Scientist: The target is a bacterial thioredoxin family protein: MKVTIQYFEGCPHWRIADARLRSVLRDLSRNDVHVSLELIESPDHAARVGFHGSPTVLVDGRDPFATGAEPGGMTCRVYATEEGRQGAPTEAQLRTLFTDDKVRNPPN

The starting minibinder is: QIPEYRVRIEFEYKGKKQVVAVSVPVDPNSPRKLHLKIQKELIKVGAIDPNKLDSNDYLIWVEGDYVYIQINGKEWRSRIEQ

Modelled complex:
């Protein structure tokens, strides 16, 4: 299983997403999950990969948080969470990706 | 003259009215440039700590024809004018 955090430099909340993801994986003893970072460097790069905004979390190349309404491009992404709008998924949201059989086949 | 996007956001921070007004040239990188300029202005008024740029205490984003900011859970927006 491979998880990629896509980000652009102007939106630093990817650091929160990275820290939360690593904390969740540690708590779940998921040493089999490989986490990588992908810097989105330009509007052309964003278009080429279908970037949903910074940060985006991909699980095996699919965005489990996609709603179909993402603005895309070189912009920050806002997540609706149980605690209000945030710049990254909560640990609770991230945990759902790895504690259910559905996580292996995200709905995107 | 080069066409520009203009944004003027009125908001409240620590009980005081604040204004952020920025403009950028119209080009494919304008959303990124708007974000960075707004971030810089929010640092100037003290709404963003430059040593904690990755804080969850603020958000800046573009949605439709609007730029939004959220500071400590409160949200404001402004239409992007050209």
């Amino acid at each position: 299983m491979k998880v990629t955090i896509q980000y652009f430099e102007g939106c630093p909340h990817w650091r929160i997403a990275d820290a939360r993801l690593r904390s969740v994986l540690r708590d779940l003893s998921r040493n089999d999950v490989h986490v990588s970072l992908e810097l989105i460097e330009s509007p052309d790069h964003a278009a080429r990969v279908g970037f949903h905004g910074s940060p985006t979390v991909l699980v095996d190349g699919r965005d489990p948080f996609a709603t179909g309404a993402e603005p895309g491009g070189m912009t920050c992404r806002v997540y609706a969470t149980e605690e209000g709008r945030q710049g990254a998924p909560t640990e609770a949201q991230l945990r759902t990706l790895f504690t259910d059989d559905k996580v292996r086949n995200p709905p995107n | 003259q080069i066409p520009e996007y203009r944004v003027r956001i009125e908001f409240e921070y620590k009980g005081k009215k604040q204004v952020v007004a920025v403009s950028v040239p119209v080009d494919p990188n304008s959303p990124r440039k708007l974000h960075l300029k707004i971030q810089k202005e929010l640092i100037k008024v003290g709404a963003i700590d430059p040593n904690k740029l990755d804080s969850n205490d603020y958000l800046i984003w573009v949605e439709g024809d609007y730029v939004y900011i959220q500071i400590n859970g409160k949200e404001w927006r402004s239409r992007i004018e050209q």

Colleague: All structures and outcomes here are predictions, with designs judged at the computed interface rather than measured.

Scientist: How does the binder fare with P31Y+R32A+L53F?

Colleague: It scores level with the start, which remains the parent. Ala32 in helix 1 keeps the arginine's contact with target Met74 but loses target Phe8, while nearby Tyr31 only grazes Met74. In the loop, Phe53 settles against target Pro12, perhaps offsetting that loss.

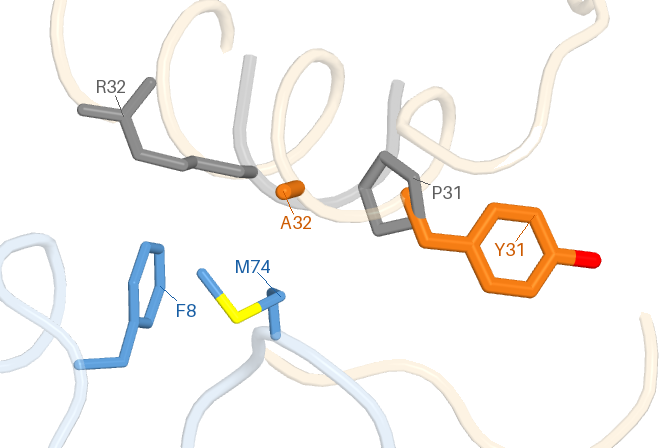
R32A and P31Y near target Phe8 and Met74, with old side chains gray, new ones orange and target residues blue. In every panel, a dashed line is a polar contact in that particular model; some don't hold up in repeat predictions, and the text doesn't count them.

Scientist: What about S55H+N56E, in that loop?

Colleague: The score is essentially unchanged, so the parent stays. Position 55 loses its backbone hydrogen bond to target His13, and position 56 leaves target Ile16. A new backbone bond from binder Val62 to target Thr75 may compensate.

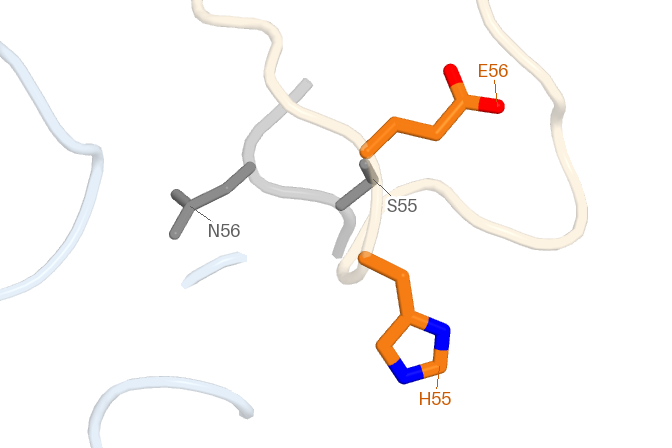
N56E and S55H, with the old binder overlaid on the new pose and no target residue near enough to draw.

Scientist: And H35Y+V62F?

Colleague: It ties with the parent and is not kept. In helix 1, Tyr35 lies against target Gly10, Cys11 and Cys76 but gives up the histidine's hydrogen bond to the Gly10 backbone, possibly an even trade. Phe62 in strand 3 hardly reaches the target, just like the valine.

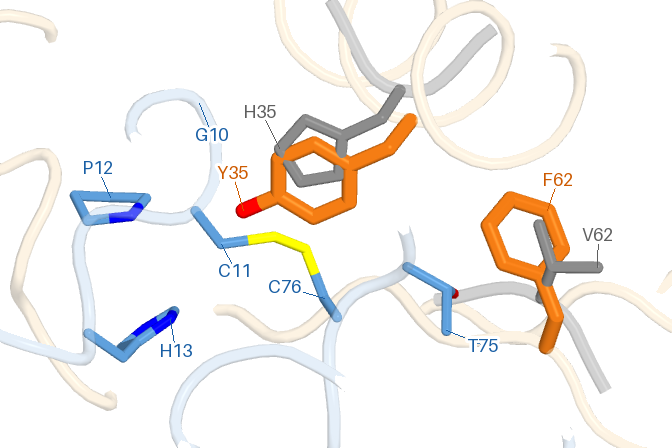
H35Y and V62F beside target Gly10 to His13, Thr75 and Cys76.

Scientist: What does N29P+E75D do?

Colleague: That mutant scores below the parent. Asp75 in strand 5 keeps the salt bridge to target Arg85, and loop residue 29 still just brushes target Pro43. Binder Tyr58 stops packing against target His13, but other contacts appear, so the cause is unclear.

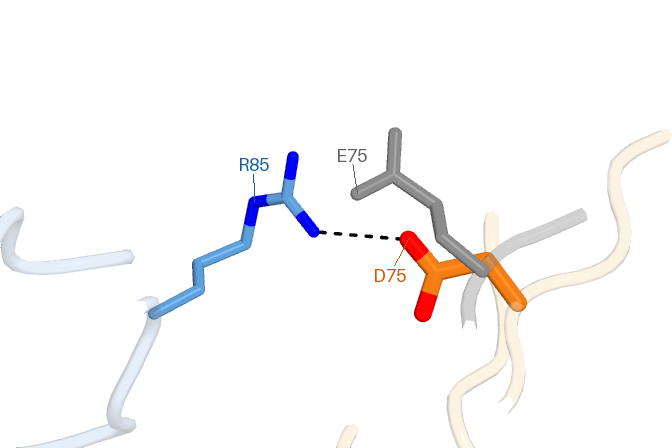
E75D with target Arg85.

Scientist: How about Q39R+L53E?

Colleague: It scores above the parent and replaces it. Both old side chains only skimmed the target. Now Arg39 in helix 1 rests on target Gly10, while Glu53 lies against target Pro12 and forms a salt bridge with target Arg15. Binder Arg32 also pairs with target Glu9. Matching charges plausibly helps, though neither mutation can be credited alone.

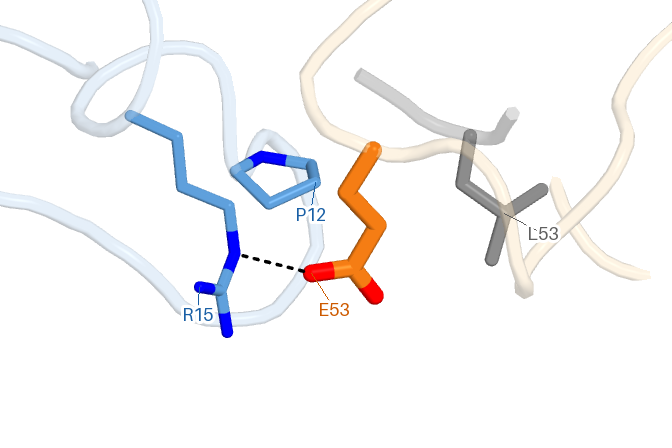
L53E with target Pro12 and Arg15.

Scientist: What happens in strand 3 with L59I+I60F?

Colleague: The score falls far below the parent's. Ile60 had backbone hydrogen bonds to target Thr75 and Cys76, and Phe60 loses both. Ile59 leaves target Arg85, touching target His13, Gln86 and Gly87 instead. Backbone pairing needs precise alignment, which the altered side chains may disturb.

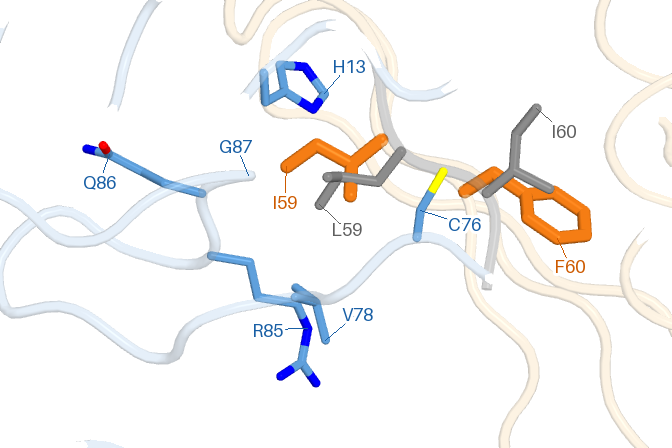
L59I and I60F among target His13, Cys76, Val78 and Arg85 to Gly87.

Scientist: And N56D+V62A?

Colleague: This one scores below the parent. Asp56 gains a salt bridge to target Arg20 but gives up the asparagine's hydrogen bond and packing with target His13. Position 62 stays peripheral, though binder Ile60 loses its bond to target Thr75. The new charge pair apparently cannot cover those losses.

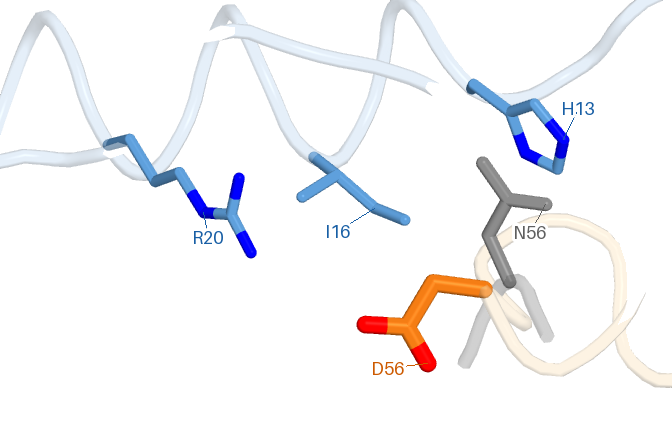
N56D with target His13, Ile16 and Arg20.

Scientist: What if the combination is E53L+N56D?

Colleague: It lands far below the parent. Leu53 still touches target Pro12 but cannot form the salt bridge with target Arg15. Asp56 again reaches target Arg20, this time leaving both His13 and Ile16. Helix 1 loses contacts too, so the damage seems to spread beyond the loop.

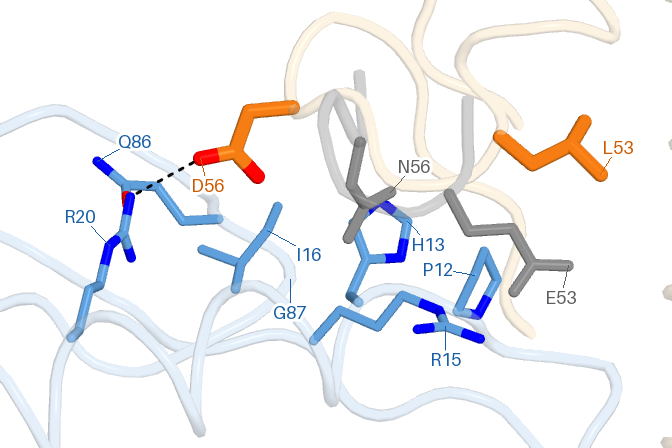
N56D and E53L near target Pro12, His13, Arg15, Ile16 and Arg20.

Scientist: How does Y58T+Q70Y compare?

Colleague: It scores far below the parent. Thr58 in strand 3 retains the backbone bond to target His13 but lacks the ring that packed against it. Tyr70 in strand 4 leans on target Arg85, losing the glutamine's hydrogen bond to that residue's backbone. Either loss could matter.

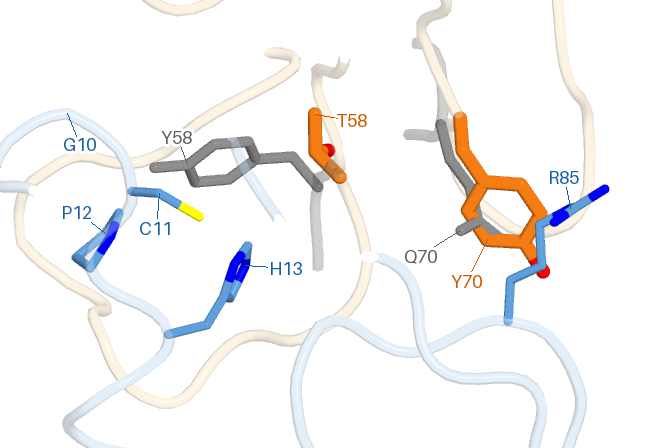
Y58T and Q70Y with target Gly10 to His13 and Arg85.

Scientist: And P28G+R32Q?

Colleague: The result is a score well below the parent's. Gln32 still contacts target Phe8 and Met74, adding a backbone bond to the latter, but the salt bridge to target Glu9 disappears. Binder His35 and Leu36 also come off Phe8. Position 28 scarcely touches the target either way, though glycine may loosen the loop leading into helix 1.

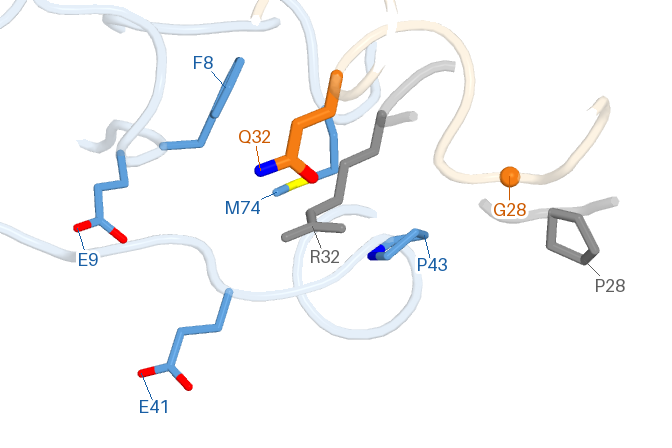
R32Q and P28G near target Phe8, Glu9, Glu41, Pro43 and Met74.

Scientist: What comes of N29D+P31A+D54L?

Colleague: It scores above the parent and is carried forward. Where Asp54 hardly met the target, Leu54 in the loop packs against its Arg15 and Ile16. Leucine suits both isoleucine and the hydrocarbon stretch of arginine, making this a plausible cause, though not an isolated one. Positions 29 and 31 keep similar contacts. The gain comes despite binder Arg32 losing its salt bridge to target Glu9.

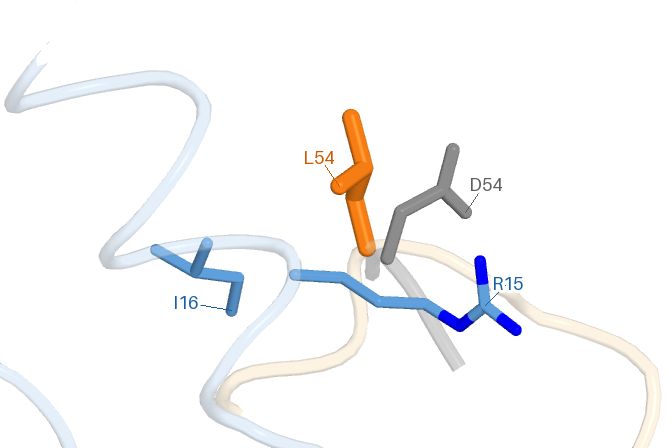
D54L with target Arg15 and Ile16.

Scientist: What about P28E+E53L?

Colleague: The score barely moves, and the parent stays. Glu28 only grazes target Pro43, as proline did. In this parent Glu53 has already drifted from target Arg15, so Leu53 has no salt bridge to break and packs against that arginine instead. The value of a charge here seems to depend on its neighbors.

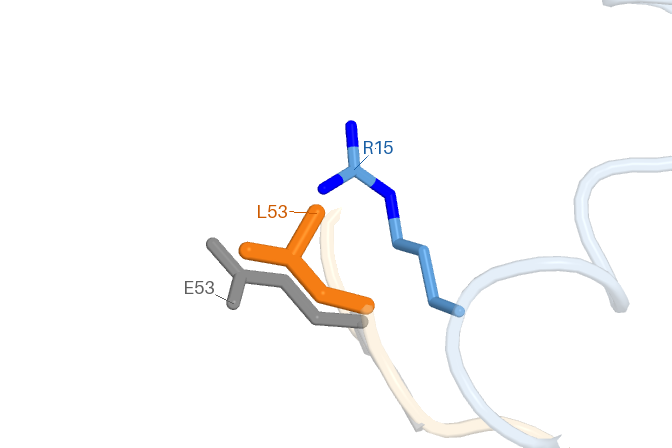
E53L with target Arg15.

Scientist: And A31V+R32L+L36I, all in helix 1?

Colleague: That scores far below the parent. Val31 gains contact with target Thr75, and Leu32 adds target Pro43 to Phe8 and Met74. However, Ile36 loses the leucine's hold on Phe8. Valine and isoleucine branch close to the backbone and favor helices less, which may contribute.

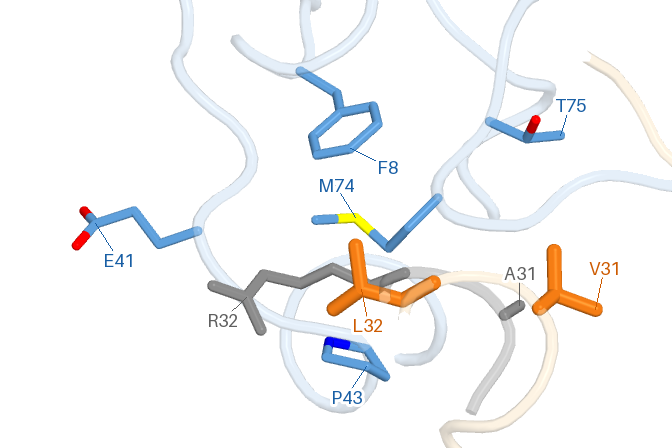
R32L and A31V near target Phe8, Glu41, Pro43, Met74 and Thr75.

Scientist: How does R32V+N56F+L59E do?

Colleague: It comes out far below the parent, with no reliable bound arrangement predicted. In the parent, Arg32 covers target Phe8 and Met74, Asn56 hydrogen-bonds to target Gln86 and Gly87, and Leu59 packs against that same pair. Changing all three may remove too much support, but the new contacts cannot be read.

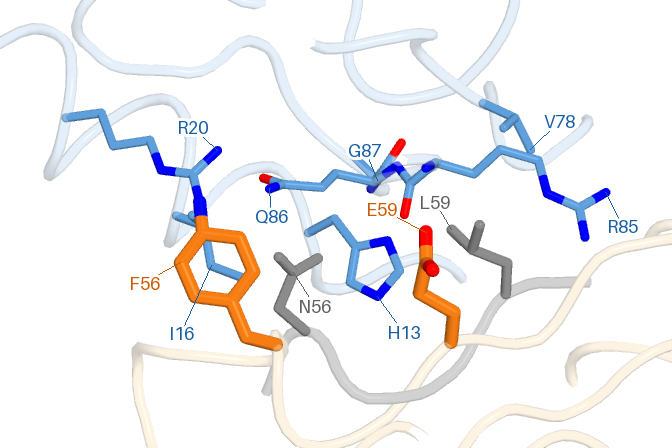
L59E and N56F with target His13, Ile16, Arg20, Val78 and Arg85 to Gly87.

Scientist: What about H35Y+R39K+N56P?

Colleague: It scores below the parent. Tyr35 and Lys39 both hydrogen-bond to the backbone of target Gly10, but the histidine's bond to target Thr75 goes. Pro56 packs against target Pro12, His13 and Ile16, yet cannot replace the asparagine's hydrogen bonds. Binder Leu54 and Tyr58 lose packing too, suggesting that proline reshapes the loop.

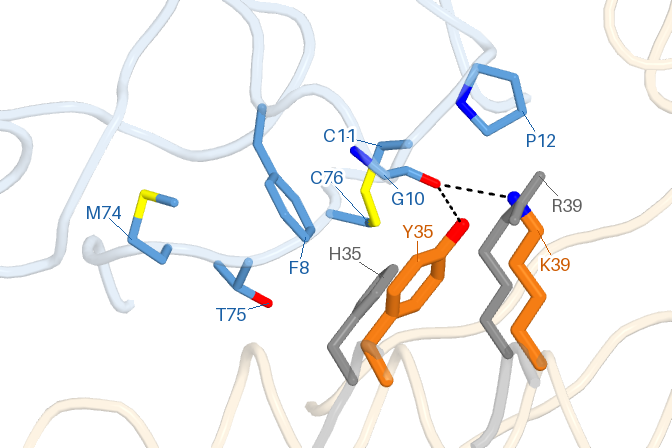
H35Y and R39K near target Phe8, Gly10 to Pro12 and Met74 to Cys76.

Scientist: And R39I+L59G?

Colleague: Its score is far below the parent's. Ile39 touches target Pro12 instead of Gly10, and Gly59 has no side chain to pack against target Gln86 and Gly87. The binder shifts, and its His35 loses target Phe8 and Gly10. Leu59 may help hold the whole binder in position.

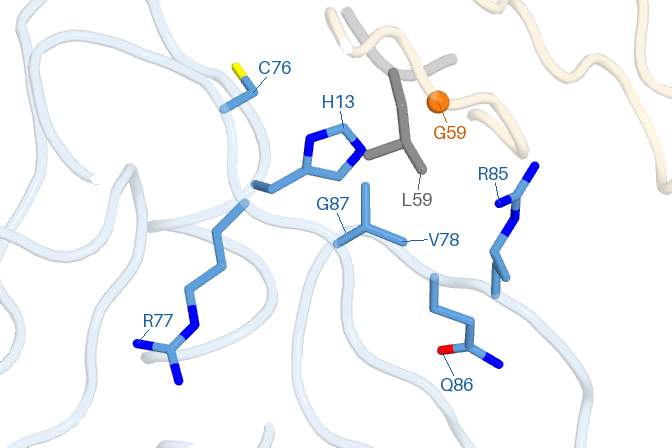
L59G with target His13, Cys76 to Val78 and Arg85 to Gly87.

Scientist: What does D57N+E75L give?

Colleague: It scores above the parent and is kept. Loop residue 57 has no lasting target contact before or after. Leu75 gives up the salt bridge to target Arg85, while binder Leu59 gains packing against that arginine and target Val78. Closer packing may outweigh an exposed charge pair, but the contacts do not settle it.

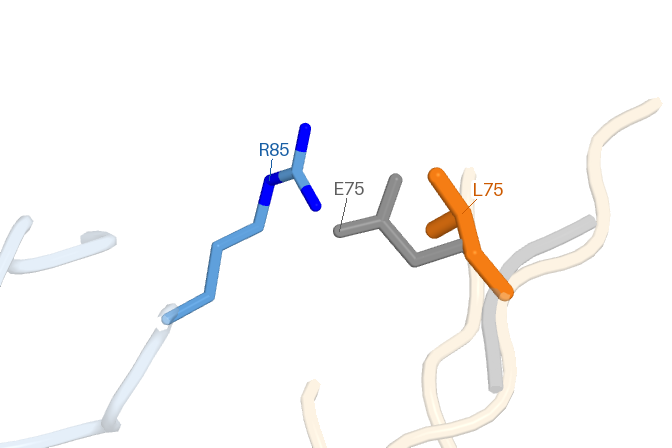
E75L with target Arg85.

Scientist: Which design is best overall?

Colleague: That last mutant, which scores far above the start and has a confidently predicted interface. It carries N29D+P31A+Q39R+L53E+D54L+D57N+E75L: QIPEYRVRIEFEYKGKKQVVAVSVPVDPDSARKLHLKIRKELIKVGAIDPNKELSNNYLIWVEGDYVYIQINGKLWRSRIEQ

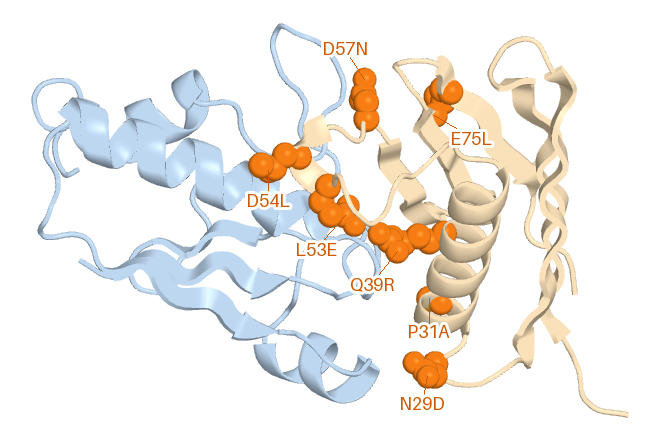
The final complex, target pale blue and binder pale orange, with side chains that differ from the start as orange spheres.

Scientist: So what does this target want from a binder?

Colleague: The predictions favor packing supported by hydrogen bonds to the target's backbone. In binder helix 1, that means Arg32 and Leu36 against target Phe8, and His35 and Arg39 at target Gly10. In the loop, they favor hydrophobic Leu54 against target Arg15 and Ile16, and neutral, polar Asn56, while position 53 can take glutamate or leucine depending on context.

Along binder strand 3, they favor aromatic Tyr58 on target His13, nonpolar Leu59 and Trp61 on target Val78 and Arg85, and Ile60 pairing its backbone with target Thr75 and Cys76. Nearby, binder Gln70 bonds to the Arg85 backbone.

Since mutations always came in groups, individual roles remain inferences. Still, the predictions argue against disturbing binder positions 58 to 60, putting aspartate or proline at 56, or pursuing a salt bridge at the expense of packing and hydrogen bonds.